How does a small protein hold on to a surface that offers mostly leucine, methionine and exposed glycine, with a few polar groups mixed in? It must cover the greasy parts while leaving the polar ones room for water or hydrogen bonds. Here the target is a bacterial transketolase-like pyrimidine-binding domain-containing protein, and the binder is a 69-residue minibinder that lays its strands across a largely helical site.

Target sequence: MKYFDELKRSMEFLAADPRVVFMGQAVAVPGTAMSNTLKDVAPGRLIELPVAEELQMGMTTGLALAGQVPVSIFPRWNFLMCGLSQLVNHLDKLAVMSNGGYKAKAIVRTGIGSERPLHPQHQHVGDYTEALRLMCKSIEVIRLDEPEDIFPAYERALLRDDGRSTLIVEYGDYYSEK

Starting binder: GKVSIIVAEDKNGNTVVFVIEDDGKNTIIIAEFKNGELKVEIFDSKISYEEIKEKVKKELKDKEPIYAS

Structure prediction before any mutation:
């Protein structure tokens, strides 16, 4: 079981749901590790966005409220940090704002930076997964340490009906190595 | 920049989402869901603020807001 293969399988599982829309940076641009996990997803399901993280997160919230299931992709953790206000103040509040009336949910996909060829420890210094867990009241934050964790996480994220969105943290190094 | 989100719906369940970033750039994303199809338009600094306002006004004409931030 390979990390990349499970990510690709998970994206294809998500794409089978007509509500799912993939959006973000480099999602439709061929030849990157992230875009390669989406290469068999129909192009009409991919929305390439400009580098504007707050705008992307706002669109994620809006599409979820409009009845879609956005899969919003921020290739690196530090890019997600630029949209943190929109994440915490809007996306995280979907269920509370509706008092249970909205069934809105979103899936945020991001990656921790490379441990290779750089020092293995440097990428984990900037990992704010636990801080996000403390800041988010509703969003479930899941880090994918093993290939076996990937499909169950995305299946849970898509099929949940508890009003929660899911933020999934991946290791960028593992796309080609694990 | 400051980001505003508007979600609106007509009587038939067709929806529109506006996401507007106000940080010196007039960037707007408009996503329209109509008859089971999603269409997305992205407008950057090549379109004036007044043109953006007219597009928003037109798209909201027969729709009721269900969310605004």
């Amino acid at each position: 079981m390979k990390y990349f293969d499970e990510l690709k399988r998970s994206m294809e599982f998500l794409a089978a749901d007509p509500r799912v829309v993939f959006m973000g940076q480099a999602v439709a641009v061929p030849g990157t590790a992230m875009s390669n996990t989406l290469k068999d997803v129909a192009p009409g399901r991919l929305i390439e966005l400009p580098v504007a993280e707050e705008l992307q997160m706002g669109m994620t919230t809006g599409l979820a409220l409009a009845g879609q299931v956005p899969v919003s992709i921020f290739p690196r953790w530090n890019f997600l940090m630029c949209g943190l206000s929109q994440l915490v103040n809007h996306l995280d509040k979907l269920a509370v704002m509706s008092n249970g009336g909205y069934k809105a949910k979103a899936i945020v996909r991001t990656g921790i930076g490379s441990e290779r060829p750089l020092h293995p420890q440097h990428q984990h210094v900037g990992d704010y997964t636990e801080a996000l867990r403390l800041m988010c009241k509703s969003i479930e934050v899941i880090r994918l340490d093993e290939p076996e964790d990937i499909f169950p996480a995305y299946e849970r994220a898509l099929l949940r009906d508890d009003g929660r969105s899911t933020l999934i943290v991946e290791y960028g190094d593992y796309y080609s190595e694990k | 920049g400051k980001v505003s989100i508007i979600v609106a719906e007509d009587k038939n369940g067709n929806t529109v989402v506006f996401v507007i970033e106000d940080d010196g750039k007039n960037t707007i994303i408009i996503a329209e869901f109509k008859n089971g199809e999603l269409k997305v338009e992205i407008f950057d600094s090549k379109i004036s603020y007044e043109e953006i306002k007219e597009k928003v006004k037109k798209e909201l004409k027969d729709k009721e807001p269900i969310y605004a931030s």

All structures and binding outcomes here come from prediction, not from experiment. Each candidate is built on and compared with the best design so far, called the template.

What happens with V3R and A31I, where the binder's V3 rests against the target's E54 and Q86, and A31 against its M59? The pair is computed to be strongly unfavorable. The model cannot place the binder reliably, so new contacts are unknown. Both substitutions add bulk at the interface, and either may crowd it.

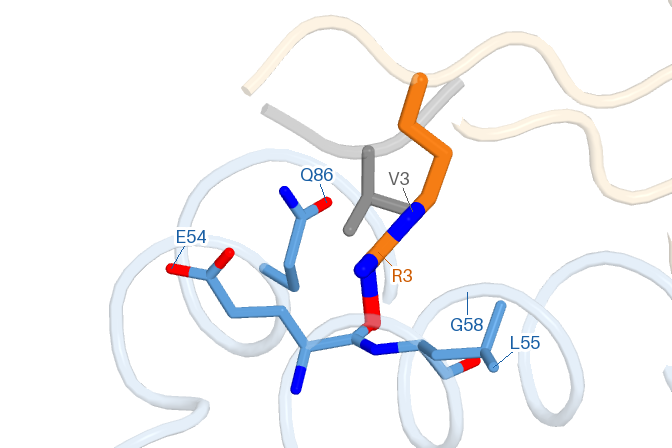
V3R near the target's E54, L55, G58 and Q86, with the old side chain gray, the new one orange and target residues blue. Only one of the repeated predictions is pictured each time, with dashes for its possible hydrogen bonds; some don't hold up in repeat predictions, and the text doesn't count them.

How about K2R and S69T, given that K2 has no lasting target contact and S69 only grazes the target's H90? The result is computed to be neutral, and the template stays. T69 sits more fully against H90 without evident benefit, and R2 remains uninvolved.

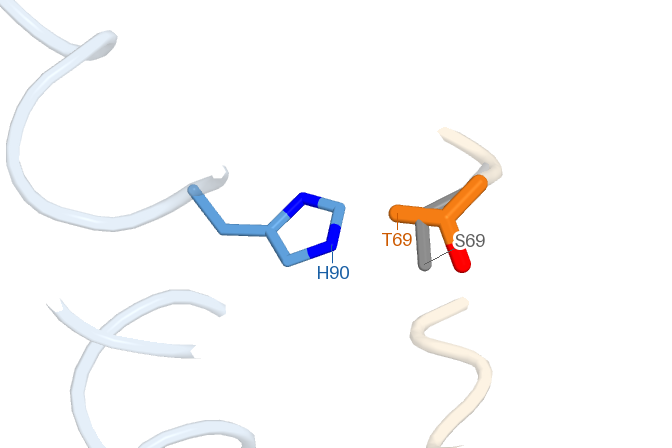
S69T beside the target's H90.

What follows from F33Y and I66W, when F33 lies against the target's Q68 and the binder's I66 brushes its L65 and Y102? This candidate is computed to be highly unfavorable. No dependable pose emerges. The added hydroxyl or the large indole may not fit, but their effects cannot be separated.

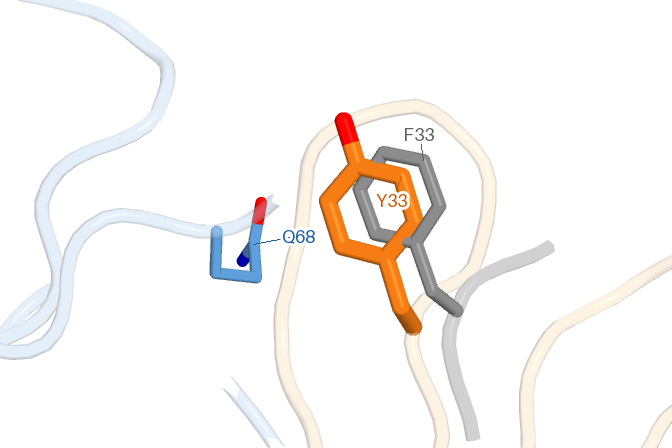
F33Y beside the target's Q68.

And I29M with P65I, where I29 touches the target's L55 and M59, and the binder's P65 makes no stable contact? These substitutions are computed to be favorable and enter the template. M29 keeps the same partners, and I65 stays off the target. Flexible methionine may settle better on this nonpolar patch, or removing proline may help the binder's fifth strand.

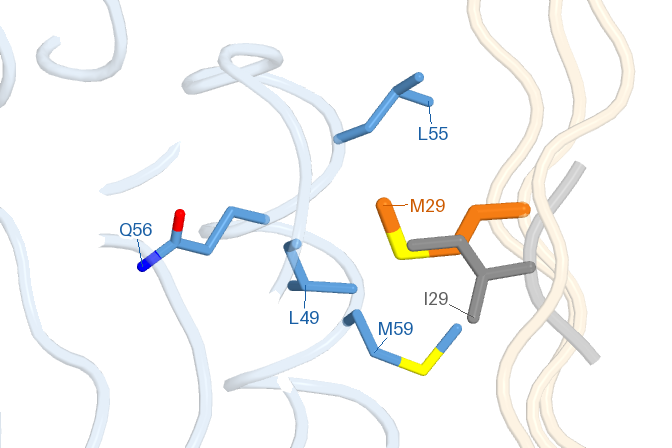
I29M among the target's L49, L55, Q56 and M59.

What of G1L and V3F? In the template, G1 and V3 make backbone hydrogen bonds to the target's E54 and H90 respectively, and V3 also touches E54 and Q86. The change is computed to be unfavorable. F3 adds side-chain contact with the target's G58 and H90, but both hydrogen bonds go, and the binder's E21 leaves the target's L55. Extra bulk probably displaces the start of the strand.

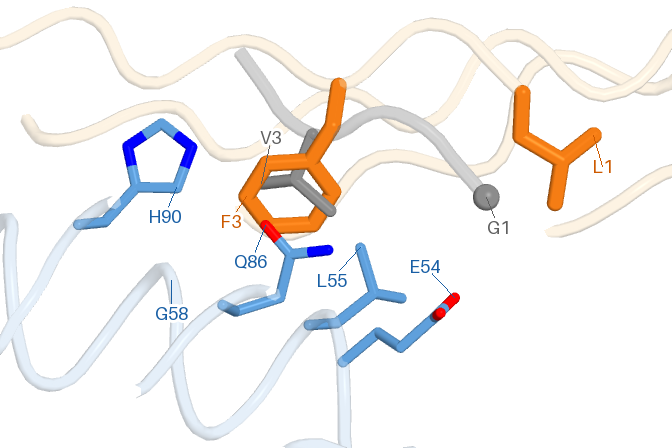
V3F and G1L near the target's E54, L55, G58, Q86 and H90.

How do F33I and I52L fare, with F33 against the target's Q68 and I52 out of contact in the binder's helix? They are computed to be favorable and are carried forward. I33 still meets Q68, L52 stays away, and the binder's T15 gains the target's A66. A smaller, strand-friendly residue at 33 may let the sheet settle closer, though L52 could contribute through the fold.

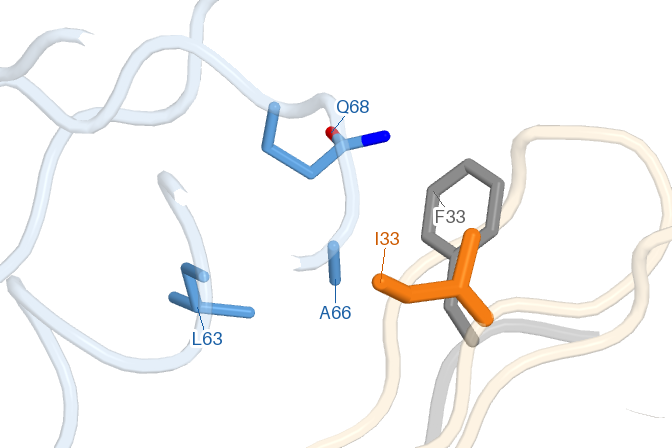
F33I near the target's L63, A66 and Q68.

What comes of G1R and T27I, where G1 hydrogen-bonds to the target's E54 and T27 touches its L55? The combination is computed to be unfavorable. I27 keeps L55, but R1 forms no lasting contact, despite the acidic residue available. The binder's V3 loses its hydrogen bond to H90, and other contacts rearrange. As with leucine, a side chain at position 1 may disturb the backbone's approach.

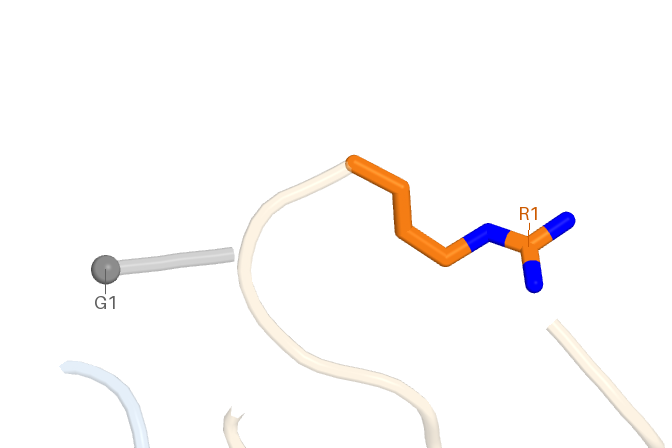
G1R, with the old binder overlaid on the new pose and no target residue near enough to show.

Where do I5F and A31K lead, given that I5 covers the target's G58, T61 and H90, and A31 touches its M59? They are computed to be very unfavorable. F5 leaves G58 and reaches the target's G62, L65 and M97, while K31 finds no stable partner. The binder's I28 and I30 come into contact, suggesting that the third strand shifts, perhaps to keep lysine's charge off a nonpolar surface.

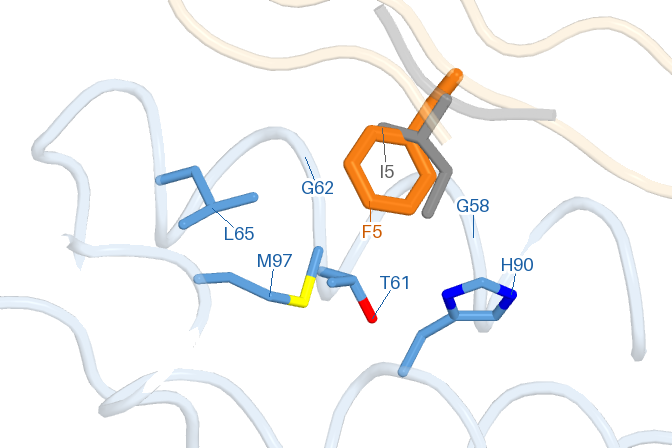
I5F among the target's G58, T61, G62, L65, H90 and M97.

What about L38I and I42T, where L38 meets the target's V21, I47 and L63, and I42 its P50? This pair is computed to be favorable and joins the template. I38 trades L63 for the target's Q68, the binder's I33 picks up L63, and T42 retains P50. Branching near the backbone suits strands, so I38 may steady this one, although T42 could share the credit.

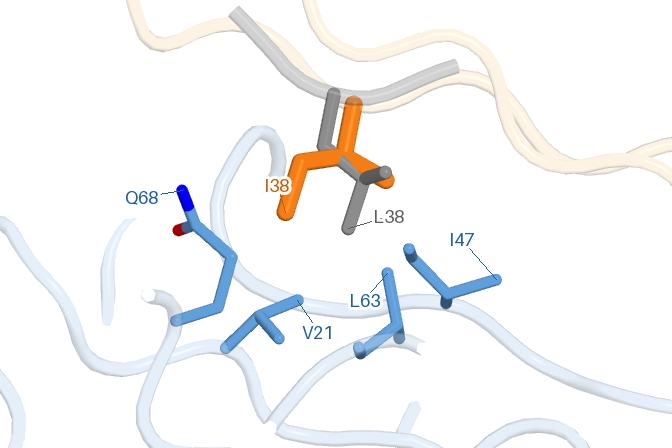
L38I among the target's V21, I47, L63 and Q68.

How does the design respond to V17Y and V19T, when V17 lies on the target's M59 and G62, and V19 on its L55, G58 and M59? The outcome is computed to be sharply unfavorable. Y17 adds the target's L63, but T19 keeps only L55, and the binder's V3 loses its hydrogen bond. Glycines let a partner approach a helix closely, so a large ring may prop the surfaces apart, while threonine brings a hydroxyl into a greasy area.

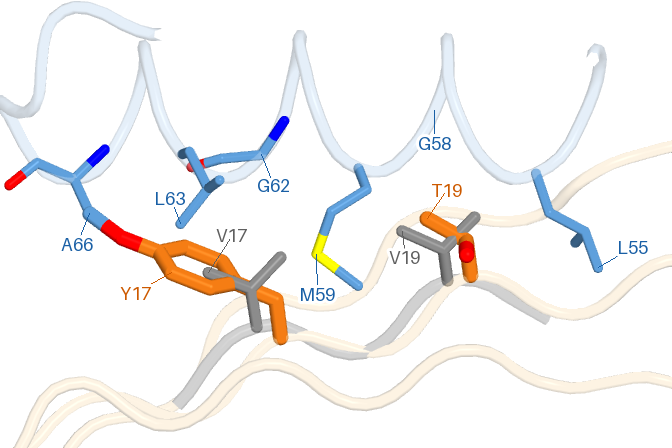
V17Y and V19T over the target's L55, G58, M59, G62, L63 and A66.

And A31Y with V40Y, where A31 touches the target's M59 and V40 its I47 and L49? These are computed to be strongly unfavorable. Y31 spreads over the target's I47, M59 and L63, but Y40 loses contact, and the backbone hydrogen bonds from the binder's G1 and V3 disappear. Despite new contacts elsewhere, the rings seem to push the sheet out of position.

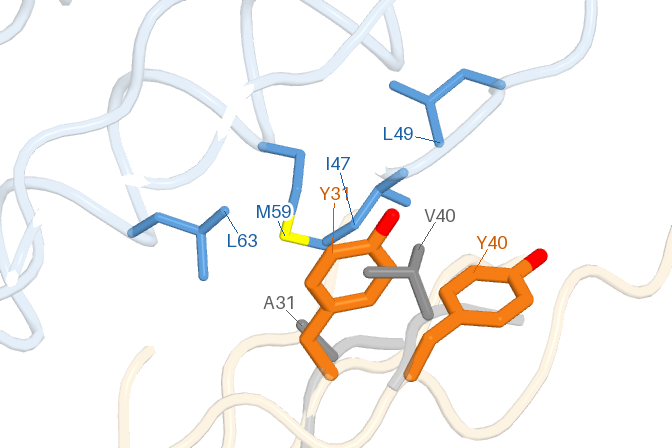
A31Y and V40Y near the target's I47, L49, M59 and L63.

What results from G1R and I5Y, with G1 bonded to the target's E54 and I5 against its G58, T61 and H90? The candidate is computed to be markedly unfavorable. Y5 hydrogen-bonds to H90 but leaves G58, R1 only skims the target's E54 and Q86, and the backbone bonds at binder positions 1 and 3 are lost. Like phenylalanine, tyrosine may be too large for position 5, though G1R clouds the comparison.

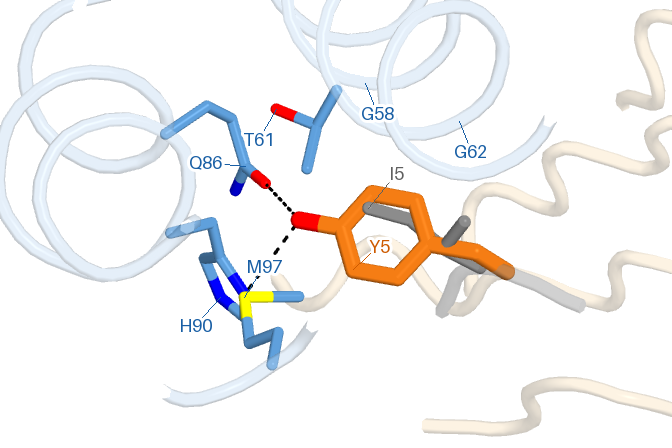
I5Y among the target's G58, T61, G62, Q86, H90 and M97.

What do I47E and K57L do, given that neither binder residue holds a target contact? They are computed to be favorable and pass into the template. Neither new side chain engages the target, so contacts offer no explanation. An effect on the binder's own fold is possible.

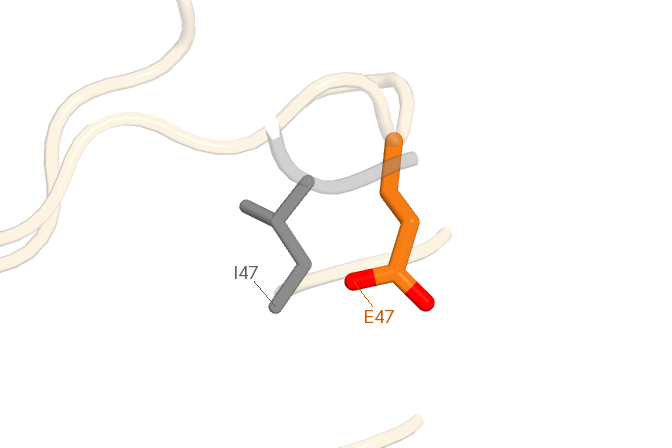
I47E, with the old binder overlaid on the new pose and no target residue within drawing range.

How about I6F and E41R, at binder strand positions that lack target contacts? The effect is computed to be neutral, leaving the template unchanged. Both replacements also stay clear, which probably explains why a ring and a charge reversal are tolerated.

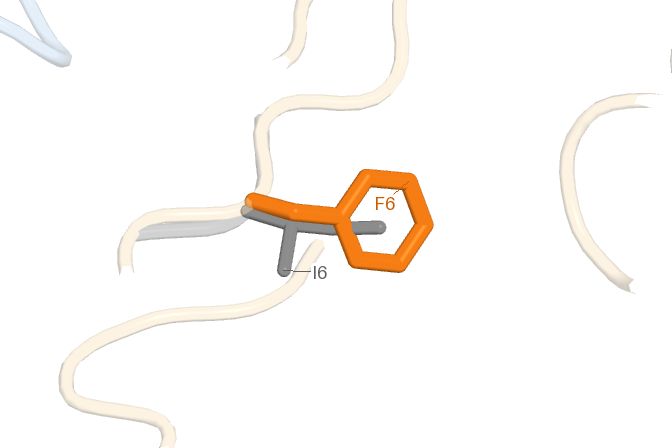
I6F, with no target residue close enough to draw.

And N35D with K58E, in the binder's loop and helix, again without target contacts? This too is computed to be neutral and is not kept. The added negative charges find no lasting partners on the target.

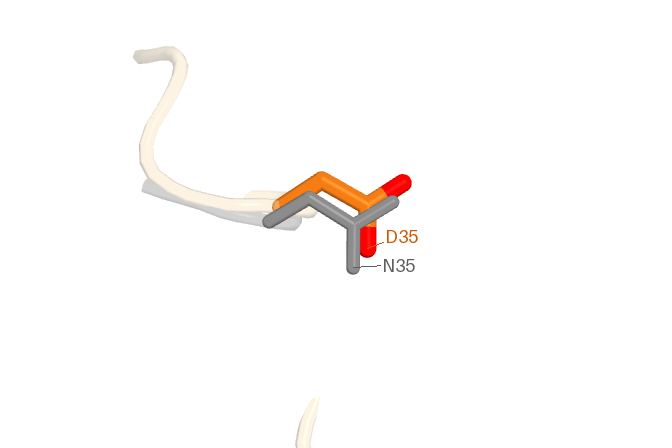
N35D, with no target residue nearby to show.

The best design carries I29M, F33I, L38I, I42T, I47E, I52L, K57L and P65I. It is computed to be far more favorable than the start, with a confidently predicted interface.

Final binder: GKVSIIVAEDKNGNTVVFVIEDDGKNTIMIAEIKNGEIKVETFDSKESYEELKEKVLKELKDKEIIYAS

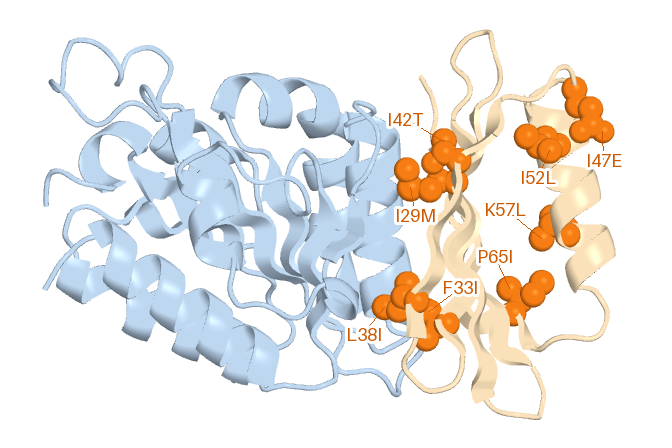
The final complex, with the target pale blue, the binder pale orange and side chains that differ from the start as orange spheres.

What, then, does this target want? The predictions favor a close-fitting sheet of modest nonpolar side chains. The binder's I5, V7, V17 and V19 cover the target helix around G58 and G62, M29 and A31 meet its M59, and Y67 rests on its L65 and M97. Compact, branched residues at binder positions 33, 38, 40 and 42 cover the target's L63, V21, I47, L49 and P50. Glycine at binder position 1 and valine at 3 go with backbone hydrogen bonds to the target's E54, Q86 and H90.

The predictions disfavor candidates with larger residues at binder positions 1, 3 or 31, aromatic rings at 5, tyrosine at 17, 33 or 40, or threonine at 19. Because substitutions come in pairs, each individual assignment remains an inference. Across these candidates, preserving the close fit and backbone hydrogen bonds appears to matter more than reaching additional target residues.